Nanobody variants against UPF0102 protein GX402_05815

The target is UPF0102 protein GX402_05815 from a Bacteroidales bacterium, possibly a single domain of it.

Target sequence: MFKNTNKEIGDLGEKIAGKYLISKGYEIVGQNIRWKKYEIDLIIKKDDWLIFVEVKTRKMGAYIPAIESINKNKLQAMSNFADNYIKEIDWNGNIRFDAVIISYSYLTPPIIKHIENLSIE

Starting nanobody (numbered sequentially along the chain): QVQLQESGGGLVQAGGSLRLSCKASGITFSDYIMTWYRQAPGKERELVALIFQDGSTITVDSVKGRFTISRDNVQNTVYLEMNNLKPEDTAVYYCNALDPDTNEFYWGQGTQVTVSS

Folding the sequences together gives this model.
């Protein structure tokens, strides 16, 4: 029984995801940025890639739809955000959409899964 | 053959300090995220602090400013420096090692920390 609140778990998951990505050589260039009705958890950069990241924190065993096959509305929202963001900063390189899944339980450490290059399928 | 051996626990008065150690064997230590957890009597196990392979750290708000996690990749050891200890810090403290690329993980057996008022 993990007694941290849902807010604490979500906040911790975002911190874990950010630090993990830094340890993999990414630079964090934005965090919890809102534009109109859209929100992006992390914006990271590596080489000529600007990457928009959704962080999901879930209990081990809870049903969560697969991001690349079920969340096409979320991916479209991220794309709409990204279209505005790249204009604002005059970005001419590549863009990518990723997810980081943080899975928790009282029996395991926070398990980290980085899913690169999300697709609408 | 993987072993995580915690040490450094004990009884301390409130306001005191302790340093926990967790020595790892049977793994390539530098490839692992190391984490300290604790479990107080009658409560769930909770994350306290973790340290990534590159030495960057996360510490939970309840112990931020009082507890510091660090690692020595030469000695294959992770530490938890605990300062200004409070009775609510009383718990069994567990070391965990996670390979974030394979999601293989290992637990230590725990070390008791008791903070008297």
């Amino acid at each position: 029984m993990f007694k941290n609140t849902n807010k604490e778990i979500g906040d911790l998951g975002e911190k874990i995801a950010g630090k993990y990505l830094i340890s993999k050589g990414y630079e964090i260039v934005g965090q919890n940025i809102r534009w109109k009705k859209y929100e992006i958890d992390l914006i990271i950069k590596k080489d000529d890639w600007l990457i928009f990241v959704e962080v999901k924190t879930r209990k081990m065993g809870a049903y969560i739809p697969a991001i690349e096959s079920i969340n096409k509305n979320k991916l479209q929202a991220m794309s709409n955000f990204a279209d505005n963001y790249i204009k604002e900063i005059d970005w001419n390189g590549n863009i990518r959409f990723d997810a980081v899944i943080i899975s928790y339980s009282y029996l395991t450490p926070p398990i980290i899964k980085h899913i690169e290059n999300l697709s609408i399928e | 053959q993987v072993q995580l051996q915690e040490s450094g626990g004990g009884l301390v008065q409130a306001g005191g300090s302790l340093r926990l150690s967790c020595k790892a064997s049977g793994i390539t230590f530098s490839d692992y995220i190391m984490t300290w957890y604790r479990q107080a009597p009658g409560k769930e196990r909770e994350l306290v602090a973790l340290i990534f392979q590159d030495g960057s750290t996360i510490t939970v708000d309840s112990v931020k400013g009082r507890f510091t996690i660090s690692r020595d990749n030469v000695q294959n050891t992770v530490y938890l420096e605990m300062n200004n200890l409070k009775p609510e810090d009383t718990a069994v403290y567990y070391c965990n090692a996670l390979d974030p690329d394979t999601n293989e993980f290992y637990w230590g057996q725990g070390t008791q920390v008791t903070v008297s008022s």

Every structure, and every gain, loss or lack of change in binding described here, is a computed estimate rather than a measurement.

Variant 1. The CDR2 edits D54N and S56N together make a better predicted binder than the starting nanobody. D54 only grazes I22 and S23 on the target helix, whereas N54 rests against S23. N56 likewise turns a marginal contact with target K19 into a closer one. Neutral amides may fit this stretch of helix more snugly, though the gain cannot be assigned to either edit alone. Both are kept, and this variant becomes the current lead.

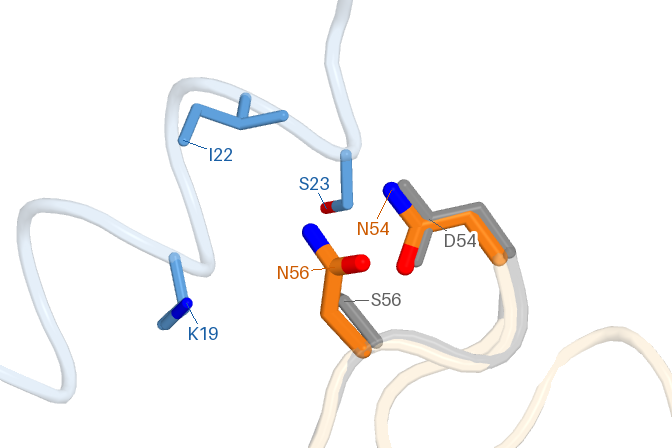
D54N and S56N beside target K19, I22 and S23, with old side chains in gray, new ones in orange and target residues in blue. Here and below, any dashes link polar atoms that lie close in one sampled model; some don't hold up in repeat predictions, and the text doesn't count them.

Variant 2. L98Y, in CDR3, is predicted to be beneficial. The leucine reaches only target P109. The tyrosine keeps that contact, extends to I111 and I112 on the target strand, and hydrogen bonds to the I112 backbone. Elsewhere, binder E44 gains a hydrogen bond to target Y106, and binder N103 leaves target I111. A ring that covers nonpolar surface while also satisfying a backbone polar group probably suits this site. Y98 joins the current lead.

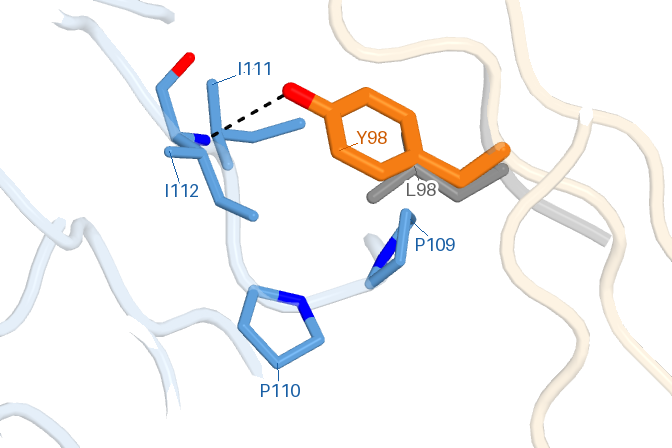
L98Y with target P109, P110, I111 and I112.

Variant 3. With I33P in CDR1, predicted binding is much weaker. I33 makes only glancing contact with target I112, yet the proline variant has no reliably modelled complex. So small a contact hardly explains the loss. Proline removes a backbone NH and restricts the chain, so it may disturb the nanobody's own structure. I33 stays.

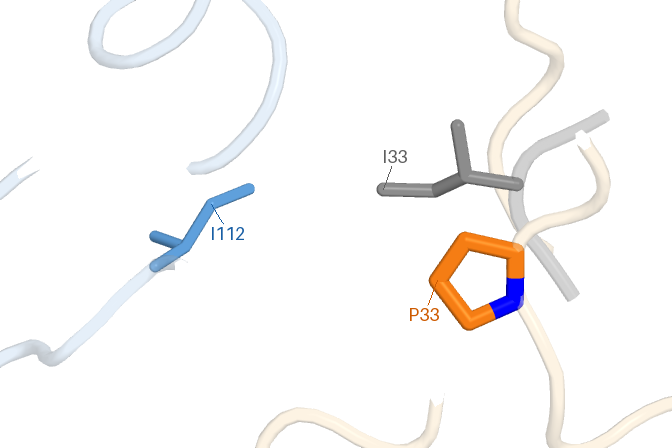
I33P next to target I112.

Variant 4. Y98P in CDR3 gives a far poorer predicted binder. Y98 lies across target P109, I111 and I112 and bonds to the I112 backbone, while with P98 no dependable binding arrangement emerges. Proline has neither the reach nor the polar tip of tyrosine, and it may also bend the loop. The edit is dropped.

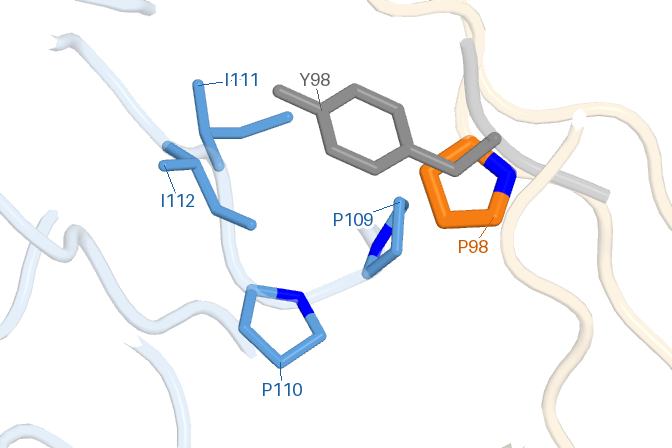
Y98P, laid onto the earlier design's pose, with target P109, P110, I111 and I112.

Variant 5. The CDR3 edit F105E is predicted to be strongly deleterious. F105 sits against T108 and P109 in the target loop, and the glutamate variant cannot be placed on the target with confidence. A likely reason is that a carboxylate is costly to shield from water and replaces the ring's nonpolar contact poorly. The current lead retains F105.

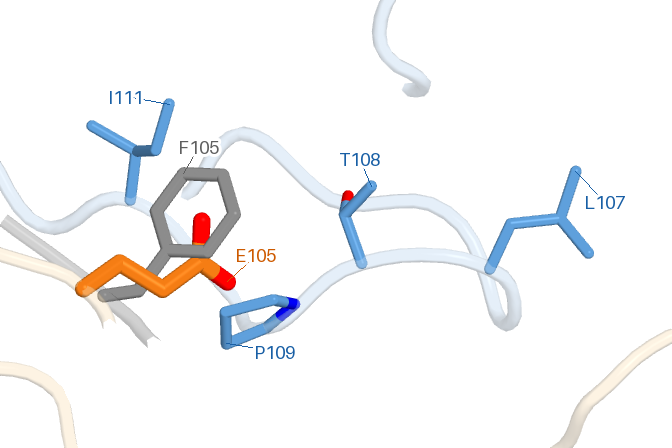
F105E near target L107, T108, P109 and I111.

Variant 6. Predicted binding is far weaker after P100I in CDR3. The isoleucine keeps the proline's contact with target Y20 and adds one with I112, and binder Y37 and L50 pick up target P109 and P110, respectively. However, binder Y98 loses both its packing and its hydrogen bond with target I112, and the bond from binder E44 to target Y106 disappears. P100 may shape the loop so that Y98 can reach the strand, and it is retained.

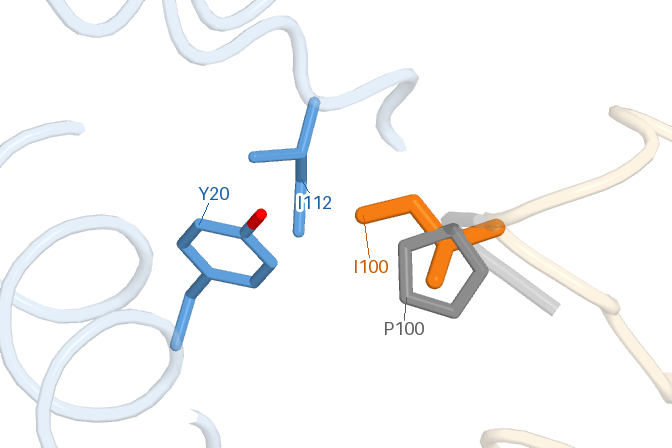
P100I with target Y20 and I112.

Variant 7. Q53T, in CDR2, yields a better predicted binder. Glutamine and threonine both just brush target S23, and binder E44 loses its hydrogen bond and packing with target Y106. The contacts do not explain the improvement, although they suggest that the E44 interaction is dispensable. T53 is carried into the current lead.

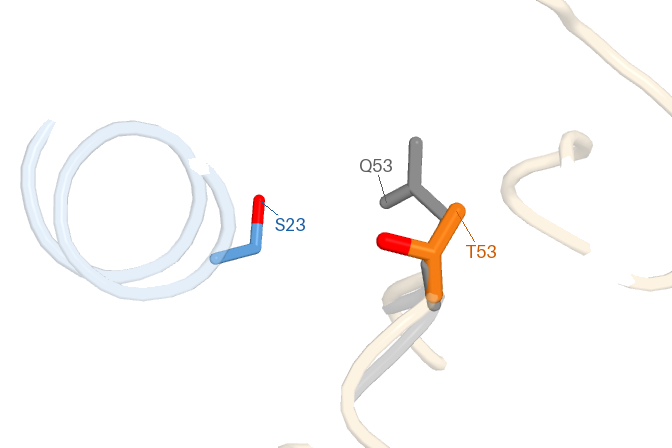
Q53T beside target S23.

Variant 8. Y98R in CDR3 is predicted to be highly deleterious. The tyrosine's contacts with target P109, I111 and I112 give way to a complex too uncertain to interpret. Arginine is long and can donate hydrogen bonds, but its flexible, charged side chain is presumably a poor match for a proline and isoleucine surface. Y98 stays.

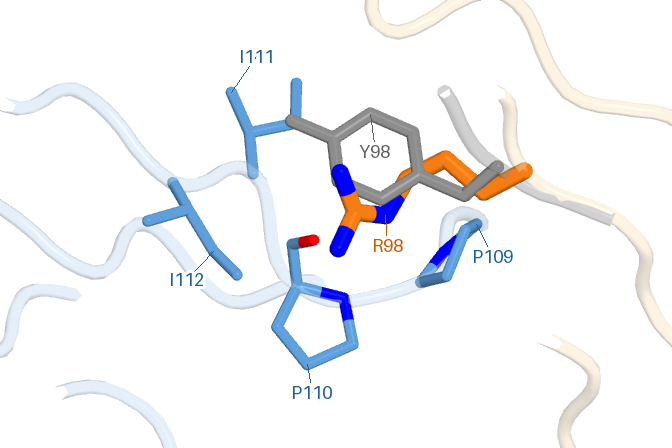
Y98R with target P109, P110, I111 and I112.

Variant 9. Combining N54K in CDR2 with N96T in CDR3 makes predicted binding weaker. K54 still meets target S23, and T96 still meets target P109. Binder Y37 and W107 also gain contact with P109, and binder N56 bonds to the backbone of target K19. These contacts offer no clear cause for the decline, and this variant cannot separate the edits. Neither is kept.

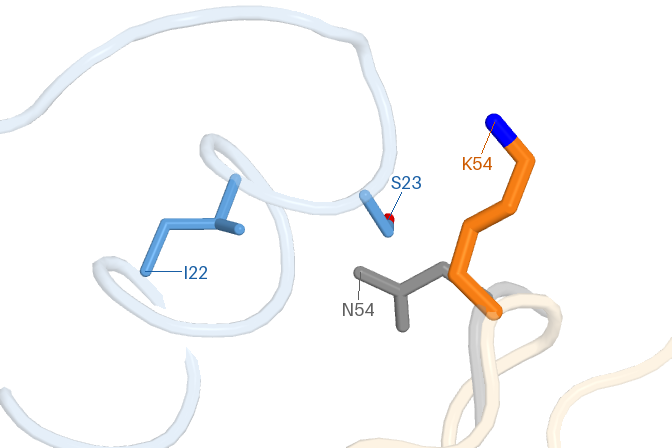
N54K beside target I22 and S23.

Variant 10. The CDR2 edit F52L produces a much poorer predicted binder. F52 spans I16, K19 and Y20 on the target helix, while leucine holds K19 and Y20 but no longer reaches I16. Being nonpolar is apparently not enough here, and the broad ring seems needed to cover neighboring helical turns. The current lead is unchanged.

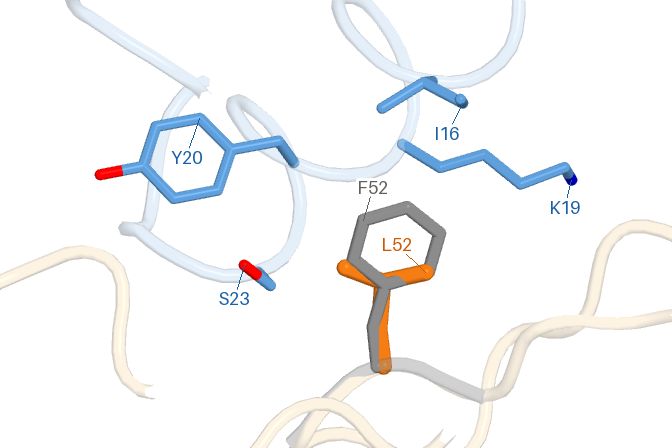
F52L against target I16, K19, Y20 and S23.

Variant 11. Y98L, which restores the original CDR3 residue, is predicted to be deleterious. Leucine retains target P109 but gives up I111, I112 and the backbone hydrogen bond. Binder N103 partly fills in, touching target I111 and bonding to the I112 backbone, and binder Y37 meets target P109. The result agrees with variant 2, so tyrosine remains.

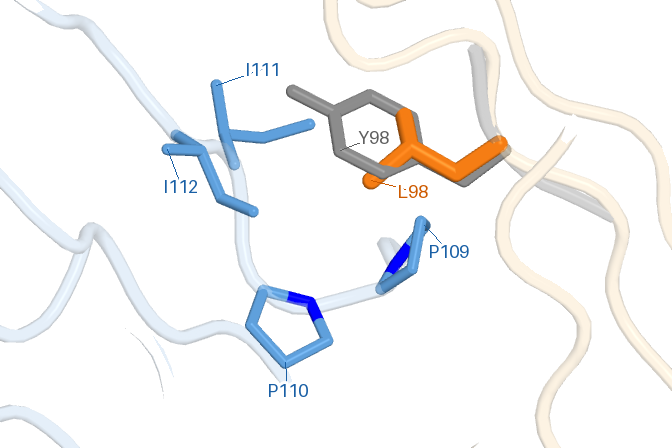
Y98L with target P109, P110, I111 and I112.

Variant 12. With Y98F in CDR3, predicted binding is much weaker. Phenylalanine still covers target P109, I111 and I112, but the hydrogen bond to the I112 backbone is gone. New contacts from binder Y37 to target P109 and binder E44 to target Y106 do not compensate. Since only a hydroxyl is removed, that bond appears central to the tyrosine's value. Leucine may fare less badly because N103 supplies a substitute bond in that variant. Y98 is kept.

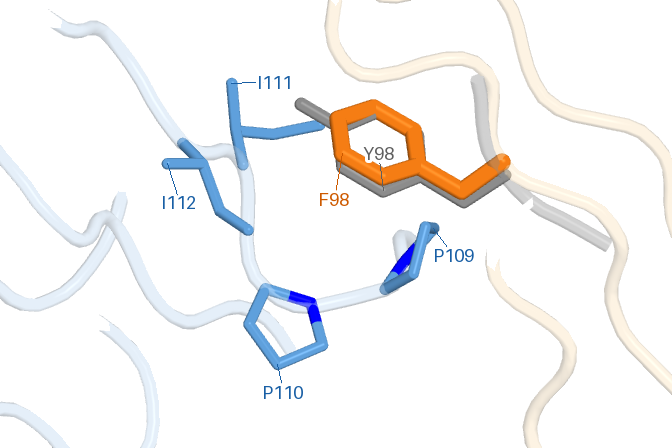
Y98F with target P109, P110, I111 and I112.

Variant 13. L50V and I58F, both in CDR2, together give a far poorer predicted binder. The shorter V50 loses the leucine's contact with target I16 and finds no stable replacement. I58 lies along target K15, I16 and K19, whereas F58 shifts toward L12 and keeps only K15 from that set. Binder Y37 gains target P109. Both edited positions leave I16, a plausible cause of the loss, though their shares are unknown. Both edits are discarded.

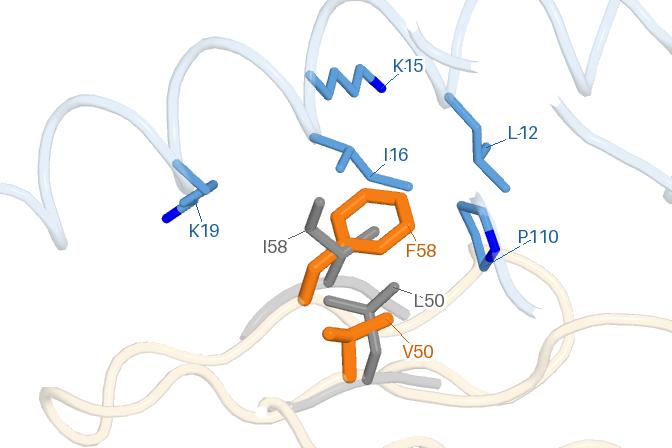
I58F and L50V with target L12, K15, I16, K19 and P110.

Variant 14. F52E in CDR2 is predicted to be severely deleterious. The ring's contact with target I16, K19 and Y20 is lost, and no trustworthy binding mode replaces it. Glutamate could in principle pair with K19, but this position probably needs to cover the lysine's hydrocarbon stem and its neighbors more than to match its charge. F52 stays.

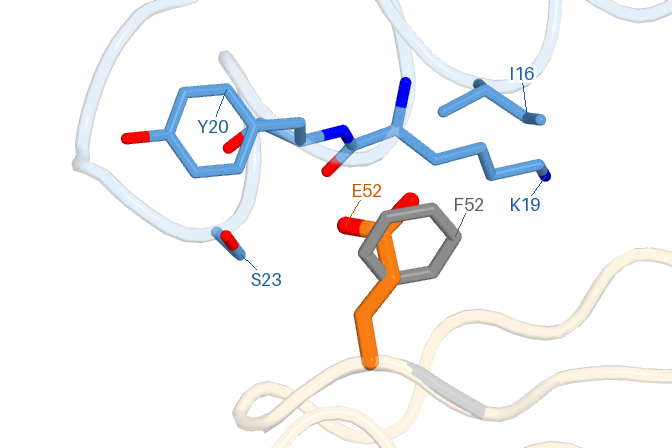
F52E, laid onto the earlier design's pose, with target I16, K19, Y20 and S23.

Variant 15. Predicted binding is weaker with N96F in CDR3. The ring adds target T108 to the asparagine's contact with P109, while binder Y37 gains target P109 and binder P100 gains target I112. In exchange, framework residue W107 loses target T108 and its hydrogen bond to the target L107 backbone, and framework L47 leaves target P110. The extra bulk may push the target loop out of its seat against the framework. N96 is retained.

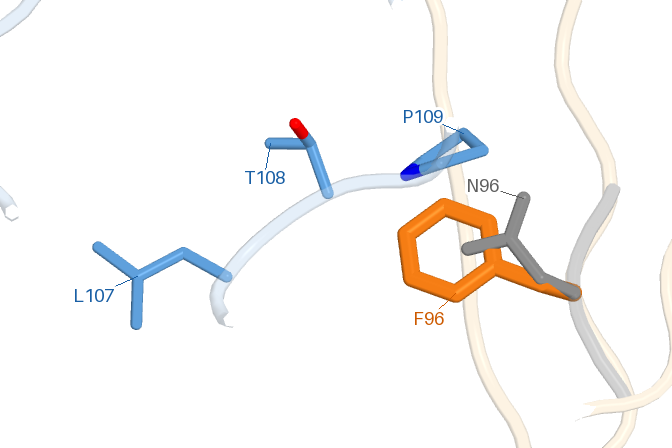
N96F near target L107, T108 and P109.

Variant 16. F52Y in CDR2 makes a poorer predicted binder. Tyrosine preserves the contacts with target I16, K19 and Y20, reaches S23 and hydrogen bonds to the I16 backbone. Binder Y37 gains target P109, but binder L47 loses target P110. Keeping the ring may be why this costs less than leucine or glutamate, while making room for the hydroxyl may shift the fit unfavorably. The current lead keeps phenylalanine.

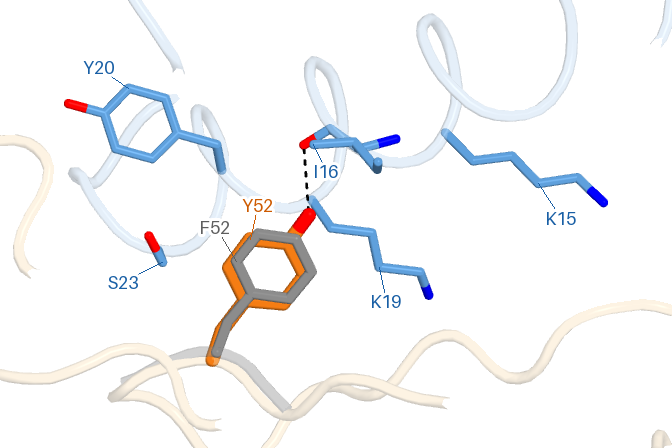
F52Y against target K15, I16, K19, Y20 and S23.

Variant 17. N54K alone, in CDR2, is predicted to be deleterious. Lysine touches target S23 as asparagine does, and binder N56 gains a hydrogen bond to the backbone of target K19. The contacts leave the loss unexplained, though a positive charge may be unwelcome beside this lysine-rich helix. This edit could account for the decline in variant 9, leaving the effect of N96T unresolved. N54 stays.

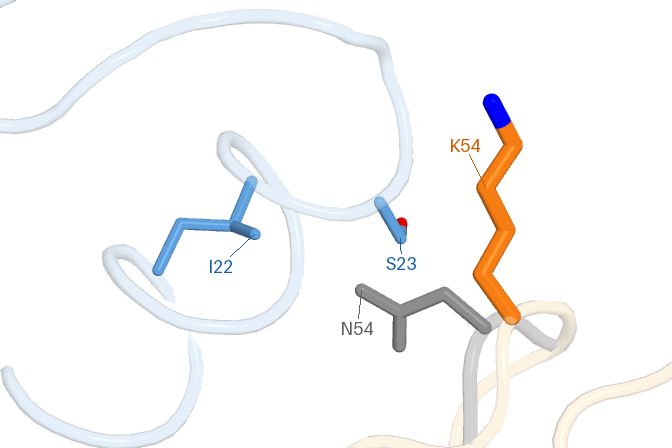
N54K beside target I22 and S23.

Variant 18. After I58N in CDR2, predicted binding is far weaker. Asparagine keeps target K19 but loses K15 and I16. A new hydrogen bond from the backbone of binder T57 to target K19, and contact between binder Y37 and target P109, do not make up the difference. As in variant 13, position 58 loses I16, suggesting that isoleucine's nonpolar shape matters here. The edit is not adopted.

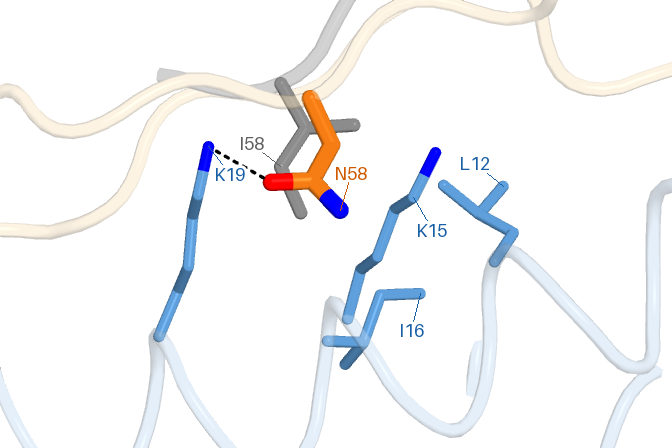
I58N with target L12, K15, I16 and K19.

The best design overall is variant 7, which carries Q53T, D54N, S56N and L98Y. It is a far better predicted binder than the starting nanobody, and its interface is modelled with confidence.

Final sequence: QVQLQESGGGLVQAGGSLRLSCKASGITFSDYIMTWYRQAPGKERELVALIFTNGNTITVDSVKGRFTISRDNVQNTVYLEMNNLKPEDTAVYYCNAYDPDTNEFYWGQGTQVTVSS

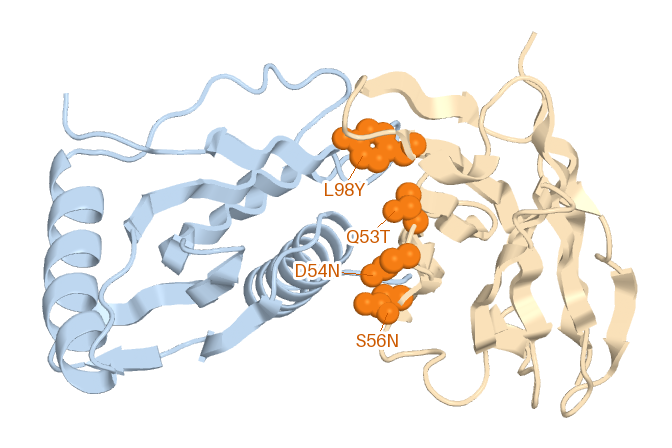
The whole final complex, with the target in pale blue, the binder in pale orange and the side chains that differ from the start as orange spheres.

The predictions favor a binder that engages both the target helix from K15 to K24 and the loop and strand from L107 to I112. On the helix, they favor nonpolar cover around target I16, with phenylalanine at binder position 52 and isoleucine at 58, supported by L50. Binder N54 rests on target S23 and D101 forms an untested salt bridge with target K24, while T53 and N56 are retained nearby.

On the loop and strand, the favored residue at binder position 98 is tyrosine, which combines nonpolar contact with a bond to the target I112 backbone. Aromatic F105 and compact N96 meet target P109, with framework L47 and W107 holding the same loop. Binder P100 touches target Y20 and seems to keep Y98 in place.

The predictions argue against charge at binder positions 52, 98 and 105, lysine at 54, proline at 33 or 98, a polar residue at 58 and a bulky ring at 96. They also disfavor removing the hydroxyl at 98 or adding one at 52. Extra contacts tend not to help when they displace those already holding the target.